Scientist: The target is a histidine kinase from Methylomonas, and the starting design is a 69-residue minibinder.

Target sequence: MKTTKKRCKQLLRDIEGQAGELAMLTDGLSLLSELHTLARRVLELANTLTLQTEDLKKKHYLSALISSEALGELAEIADTDAASQLEDRLFAANADSPVASDRFFQELLEKIDARFARLTDAIQDLLHLAELDPDREDD

Starting design: NYFFSEEEVAFFASFFQFIRAPAEERNGGDEEKVERELKRLMTLYVRVYFDDDDVDVDELIRQIRRYLQ

Predicted starting complex, target first:
Amino acid sequence: MKTTKKRCKQLLRDIEGQAGELAMLTDGLSLLSELHTLARRVLELANTLTLQTEDLKKKHYLSALISSEALGELAEIADTDAASQLEDRLFAANADSPVASDRFFQELLEKIDARFARLTDAIQDLLHLAELDPDREDD
Amino acid sequence: NYFFSEEEVAFFASFFQFIRAPAEERNGGDEEKVERELKRLMTLYVRVYFDDDDVDVDELIRQIRRYLQ
Repeated sequence: MKTTKKRCKQLLRDIEGQAGELAMLTDGLSLLSELHTLARRVLELANTLTLQTEDLKKKHYLSALISSEALGELAEIADTDAASQLEDRLFAANADSPVASDRFFQELLEKIDARFARLTDAIQDLLHLAELDPDREDD
Repeated sequence: NYFFSEEEVAFFASFFQFIRAPAEERNGGDEEKVERELKRLMTLYVRVYFDDDDVDVDELIRQIRRYLQ
């Protein structure tokens, strides 16, 4: 059986890894600077959550996670409307390069965006899991 | 061993040239630092593009350089 605490900790590790990778992928290109800044912020917030909660026992873990300002900020970043608006800005900026390199970059940009979407999905999974009542979890 | 199509080499050759100017700007034109940065970026983007951590990036860069000659 996997406890809710163990599942949240695994999601936090996944979020840290994905945010770090996204930050590396977006480093150094001005077109990607907004996504880079956001990925770095997600990494910082996930690290903060990990440190705030790593030594807590089961009964204290979820309440500490739910009440953390860091989780609240992650929720804002992963908000569906906010994420969609960022994606729209990202692809709109790419459209300002109508030359052949536009097609070159468009496919790569779509793959980078998919990694951003995977990151926001992982954050949403953490949010949903942290808000579940572990005493009522179905078997 | 990884084989790259002519289309893939041309695709990444264009990208390699595209990222050079920003890399030069970040590194003050230091050629050694620029080449390390370009390899770092190519490695990251190639792995994302192919969704495969085992792609032979050194071989791809060698083919890119031949293509650009």

How does the binder sit?

Colleague: Everything here about binding, structures and outcomes alike, is computed rather than measured. On binder helix 1, Phe11 and Phe15 cover the target's Phe104, Phe105 and Leu108. On helix 2, Leu44, Tyr45 and Val48 gather around target Leu25, while Arg40 forms a salt bridge with Asp27 in a target loop.

Scientist: Does the Ile19Leu/Pro22His variant still hold onto the target as well as before?

Colleague: Yes, and it is predicted to hold even better. Both helix 1 positions go from grazing the target's loop to resting against its Leu29, though binder Leu44 loses target Met24. Fuller cover of the hydrophobic leucine may help, but neither change can be credited alone. Both enter the running best.

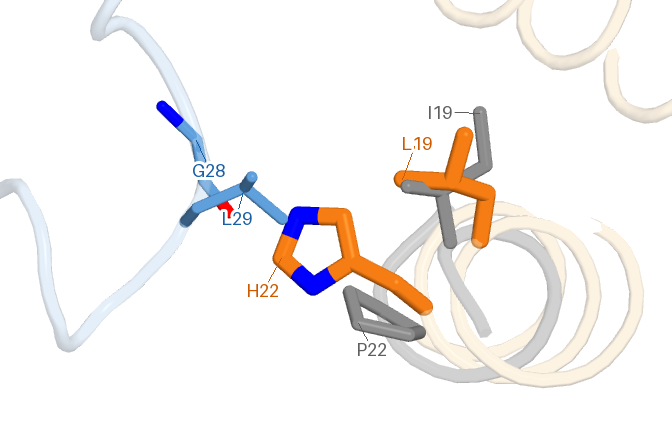
Ile19Leu/Pro22His, with old side chains gray, new ones orange, and target Gly28 and Leu29 blue. The close-ups each come from a single predicted structure, whose polar contacts are dashed; the description keeps to bonds found in a majority of the models.

Scientist: Tighter or looser binding after Tyr45Leu?

Colleague: Far looser, in the prediction. This helix 2 tyrosine hydrogen-bonds to the backbone of target Leu25 and nestles among Leu25, Leu29, Leu32, Leu108 and Ile112. With leucine, the binder cannot be placed reliably, suggesting that this design depends on the ring or its hydroxyl as an anchor.

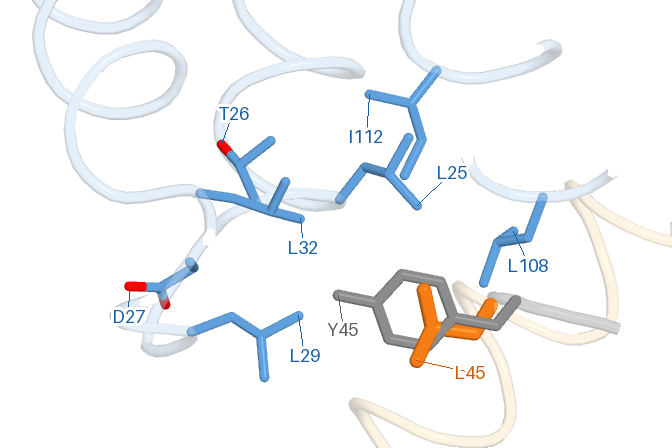
Tyr45Leu among target Leu25, Leu29, Leu32, Leu108 and Ile112.

Scientist: Does Phe15Asn render the binder less effective at binding the target?

Colleague: Yes, much less effective, as modelled. The helix 1 ring lies against target Phe105 and Leu108, and no trustworthy arrangement emerges with asparagine. A small polar amide probably suits that oily patch poorly.

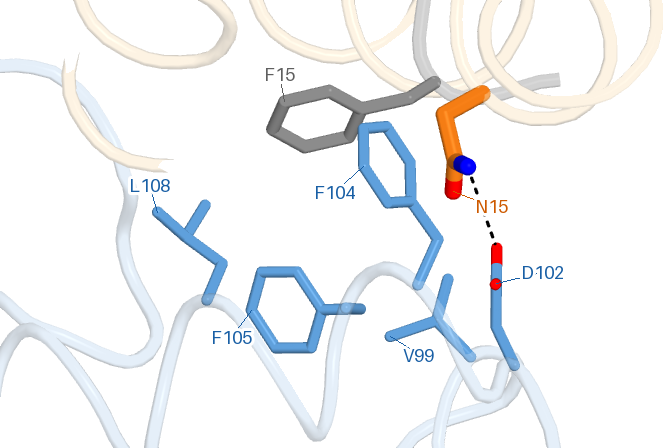
Phe15Asn near target Phe104, Phe105 and Leu108.

Scientist: Does Phe11Ile/Phe18Val hold on as well as the running best?

Colleague: No, it is expected to hold less well. On helix 1, Phe11 meets target Asp102, Phe104 and Phe105, while Phe18 just brushes target Leu29. The variant's placement is uncertain. Beta-branched side chains may cost both reach and helix stability, but this step cannot separate the two changes.

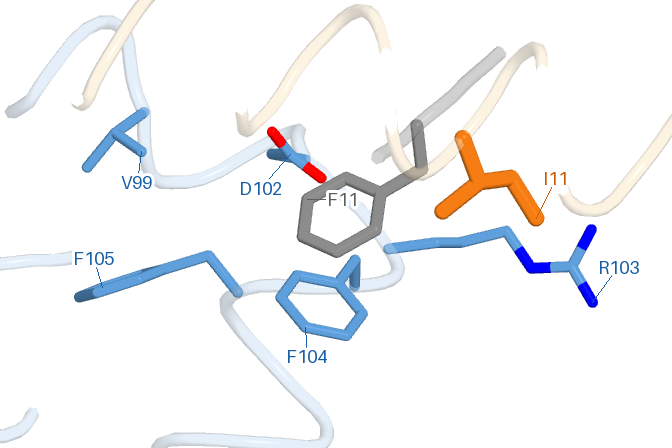
Phe11Ile beside target Asp102, Phe104 and Phe105.

Scientist: Tighter or looser after Leu41Phe?

Colleague: Much looser, by prediction. This helix 2 leucine only skims target Asp27, and phenylalanine leaves the binding geometry unresolved. A bulky nonpolar ring may fit badly beside the acidic loop.

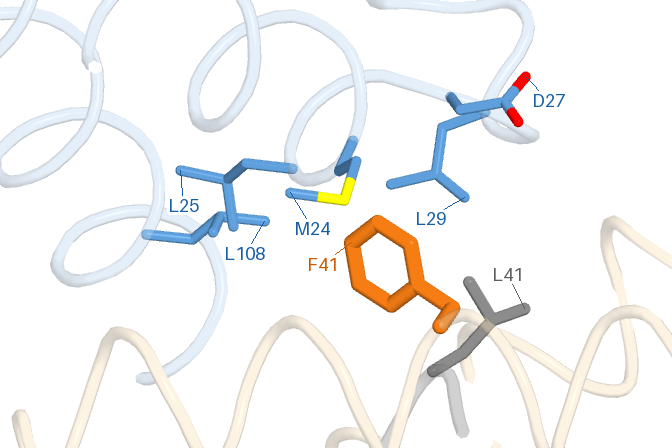
Leu41Phe near target Met24, Leu25 and Asp27.

Scientist: Does Leu41Arg make the binder less effective?

Colleague: No, it is predicted to be far more effective, and it joins the running best. Where leucine hardly reached the target, arginine lies along its Met24 and Asp27 and hydrogen-bonds to both backbones. A long, positive hydrogen-bond donor seems well matched to backbone carbonyls beside an aspartate.

Elsewhere, binder Phe18, Arg40 and Leu44 gain target Gly28, Met24 and Glu21, respectively. Binder Phe11 loses target Asp102, and Leu19 and His22 release target Leu29.

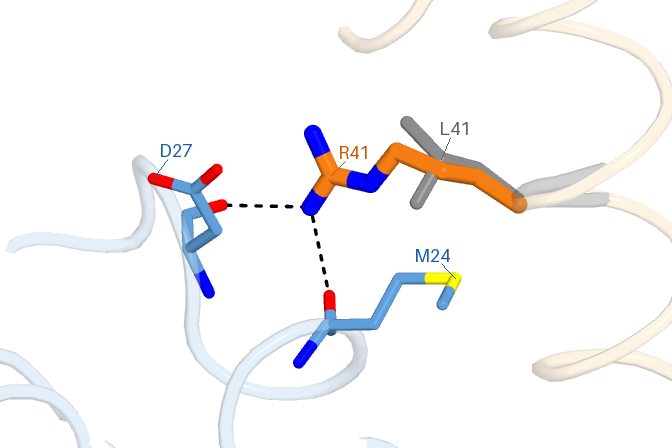
Leu41Arg beside target Met24 and Asp27, with the old binder laid onto the new pose.

Scientist: With Arg41 present, does the Tyr45Leu variant hold on as well?

Colleague: Yes, and even better, the prediction says, so Leu45 is carried forward. Tyrosine here touches target Leu25 and Leu108 and bonds to the Leu25 backbone, whereas leucine keeps only Leu108. Those losses don't explain the gain. Possibly Arg41 now supplies the anchoring, making a previously damaging change acceptable.

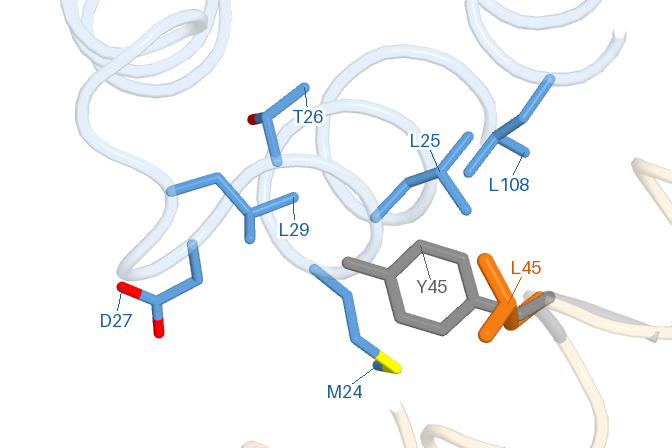
Tyr45Leu near target Met24, Leu25, Leu29 and Leu108.

Scientist: Tighter or looser after Phe18Gln/Val46Ala?

Colleague: Looser, as computed. Phe18 on helix 1 covers target Gly28 and Leu29; glutamine keeps Leu29 and hydrogen-bonds to Ser30. Position 46 on helix 2 has no lasting target contact either way. Binder Leu19 and His22 gain loop contacts, but Arg26 loses its salt bridge to target Asp27, Arg41 its packing against target Met24, and Leu44 its contact with target Glu21. The new bonds apparently fail to compensate.

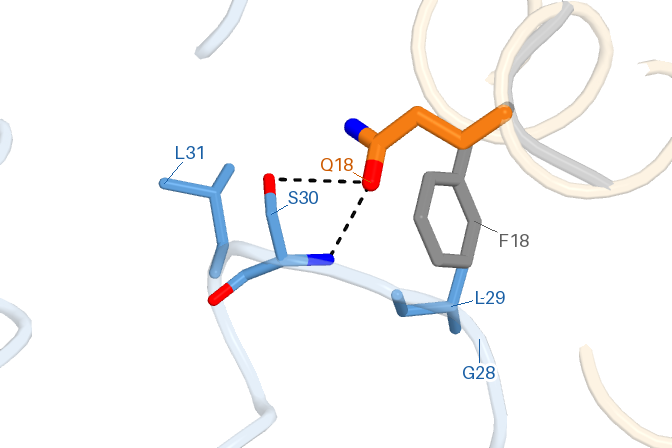
Phe18Gln beside target Gly28, Leu29 and Ser30, with the old binder laid onto the new pose.

Scientist: Does Phe18Gln alone render the binder less effective?

Colleague: Yes, less effective in the prediction, even with Val46 intact. Glutamine again keeps target Leu29 and loses Gly28. Binder Leu19, His22 and Arg41 add contacts, but Arg40 leaves target Met24 and Leu44 leaves target Glu21. The ring may help seat both helices, so Phe18 stays.

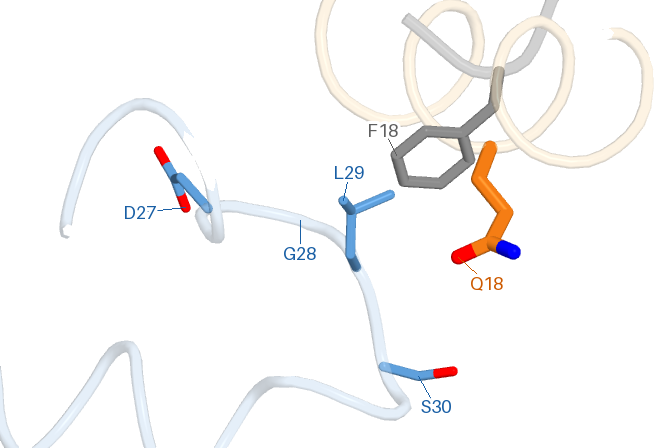
Phe18Gln near target Asp27, Gly28, Leu29 and Ser30.

Scientist: Does the Leu44Arg/Val48Tyr variant keep its hold on the target?

Colleague: No, its predicted hold is far weaker. On helix 2, Leu44 sits against target Glu21, Met24 and Leu25, and Val48 against target Leu25 and Lys111. The variant has no dependable placement. Added charge and bulk may disrupt the fit around Leu25, though either change could be responsible.

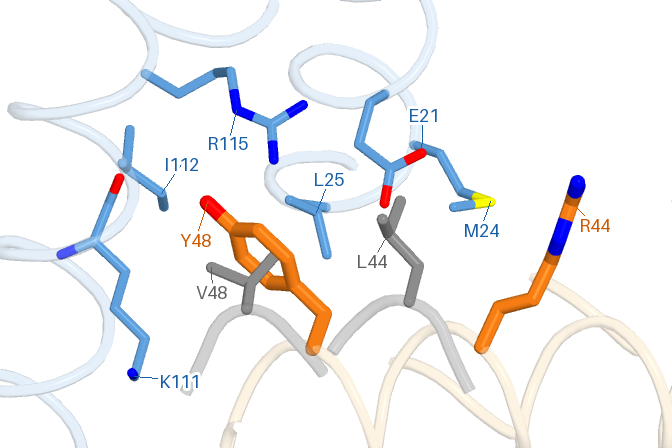
Leu44Arg/Val48Tyr near target Glu21, Met24, Leu25 and Lys111.

Scientist: Tighter or looser after Phe15Leu?

Colleague: Looser, as modelled. The helix 1 ring now spans target Leu29 and Leu108, while leucine scarcely reaches Leu108. Binder His22 gains target Gly28 and Val48 gains target Arg115, apparently without making up the loss. Taken with asparagine, this suggests the position needs size as well as hydrophobicity.

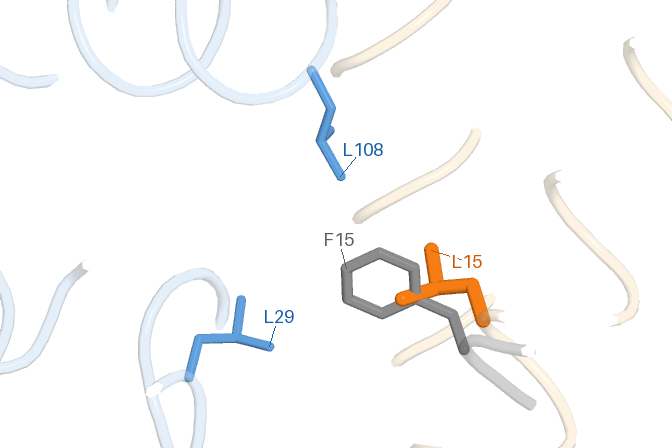
Phe15Leu with target Leu29 and Leu108.

Scientist: Does Lys39His make the binder less effective?

Colleague: No, it is predicted to be about equally effective. Neither side chain at this helix 2 position steadily engages the target, which probably explains the indifference. The running best keeps Lys39.

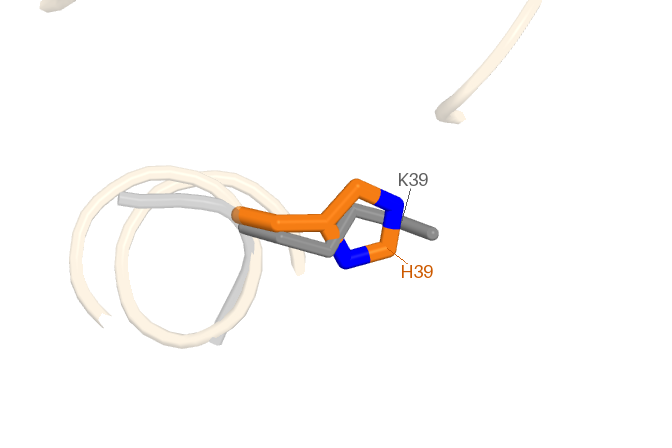
Lys39His, with no target residue close enough to be drawn.

Scientist: Does Phe11Met/Arg26Lys still hold on as well?

Colleague: No, its computed hold is weaker. On helix 1, Phe11 reaches target Phe104, Phe105 and Leu108, but methionine meets only Phe104. Lysine preserves Arg26's salt bridge with target Asp27. The lost ring is the likelier cause, although neither change is tested alone.

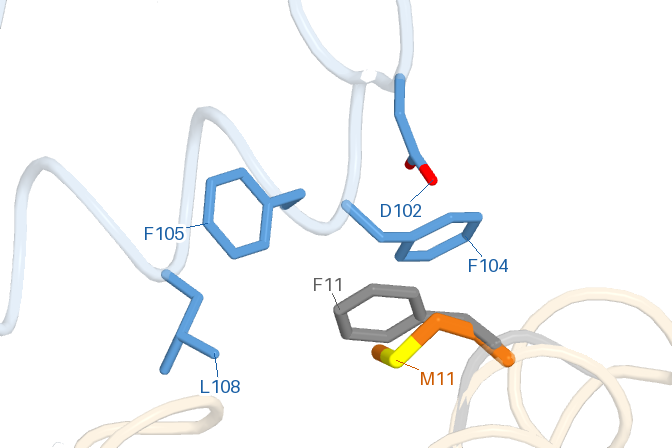
Phe11Met near target Phe104, Phe105 and Leu108.

Scientist: Tighter or looser after Leu44Arg/Leu45Val?

Colleague: Far looser, according to the prediction. On helix 2, Arg44 forms a salt bridge with target Glu21 and keeps Met24, but loses Leu25. Val45 still meets target Leu108. Binder Tyr49 gains a hydrogen bond to target Glu107, yet Phe11 loses target Leu108, and Arg41 loses both its bond and its packing with target Met24. Disturbing that anchor may outweigh the new polar contacts, though the blame cannot be divided between the changes.

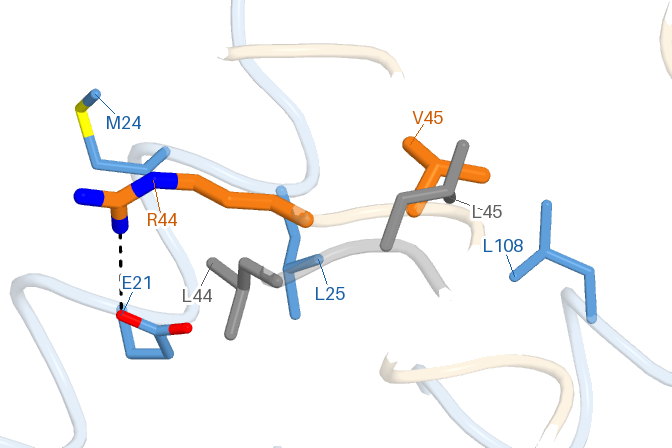
Leu44Arg/Leu45Val near target Glu21, Met24, Leu25 and Leu108.

Scientist: Does Arg20Tyr render the binder less effective?

Colleague: No, expected binding is about the same. This helix 1 position makes no persistent target contact with either residue. Binder His22 picks up target Gly28 and Val48 picks up target Arg115, without evident benefit. Arg20 stays.

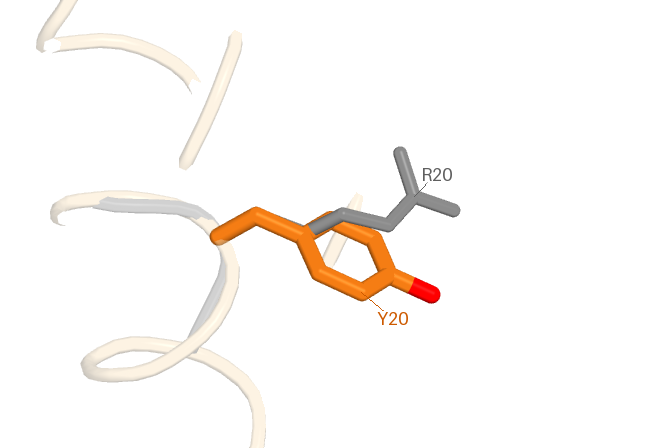
Arg20Tyr, with no target residue near enough to show.

Scientist: Does the Arg41Phe variant hold on as well as the running best?

Colleague: No, it is predicted to hold far less well. Phenylalanine's ring cannot replace the hydrogen bonds from helix 2 to the backbones of target Met24 and Asp27. As in the earlier step with phenylalanine here, no convincing complex emerges.

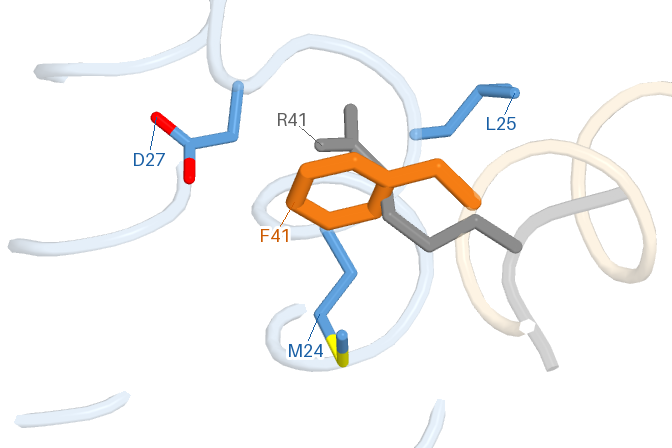
Arg41Phe beside target Met24, Leu25 and Asp27.

Scientist: Tighter or looser after Arg41Ala?

Colleague: Much looser, as modelled, with the binder's position again in doubt. Alanine removes the reach toward target Met24 and Asp27 without adding bulk. That suggests arginine's own interactions matter, beyond any crowding by phenylalanine.

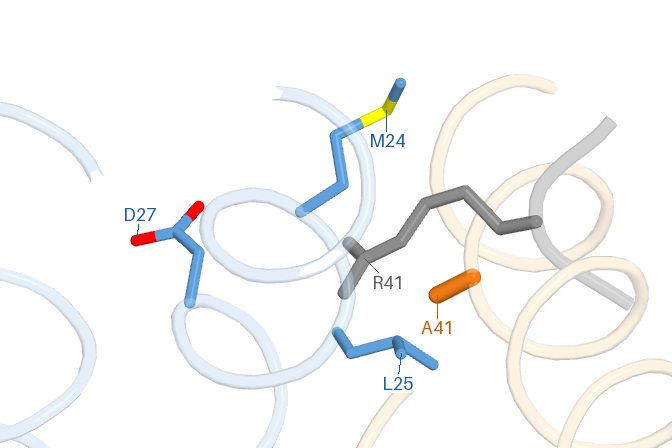
Arg41Ala beside target Met24, Leu25 and Asp27.

Scientist: Which design comes out best overall?

Colleague: The one carrying Ile19Leu/Pro22His/Leu41Arg/Tyr45Leu. It is predicted to bind far better than the start, with a confidently modelled interface.

Final design: NYFFSEEEVAFFASFFQFLRAHAEERNGGDEEKVERELKRRMTLLVRVYFDDDDVDVDELIRQIRRYLQ

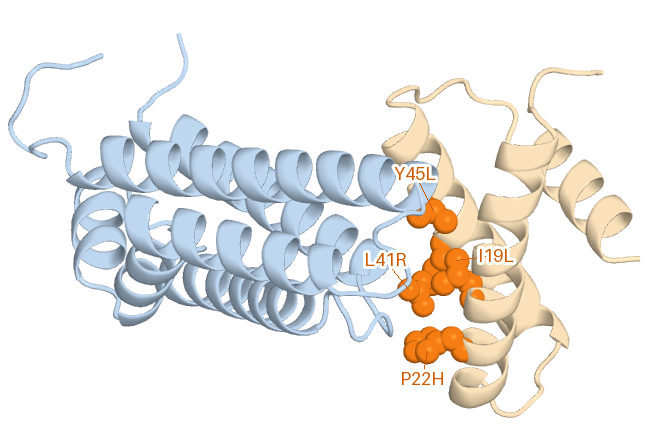
The final complex, with the target pale blue, the binder pale orange, and side chains that differ from the start as orange spheres.

Scientist: What does this target want from a binder?

Colleague: The predictions favor aromatic rings along helix 1: Phe11 against target Phe104, Phe105 and Leu108, Phe15 across target Leu29 and Leu108, and Phe18 over target Gly28 and Leu29. Binder Arg26 adds a salt bridge to target Asp27.

On helix 2, they strongly favor Arg41, bonded to the backbones of target Met24 and Asp27. Beside it, hydrophobic Leu44 and Val48 cover target Leu25, and Tyr49 lies against target Phe104, Glu107 and Leu108. Leucine beats tyrosine at binder position 45 only in the design with Arg41. Positions 20 and 39 tolerate the changes tried.

The predictions argue against smaller or polar replacements for the helix 1 rings, and against phenylalanine or alanine at 41. They also disfavor charge or bulk at 44 and 48, although the evidence there, as at 11, comes only from paired changes. Extra hydrogen bonds and salt bridges do not appear to pay when existing packing or the Arg41 anchor is lost in exchange.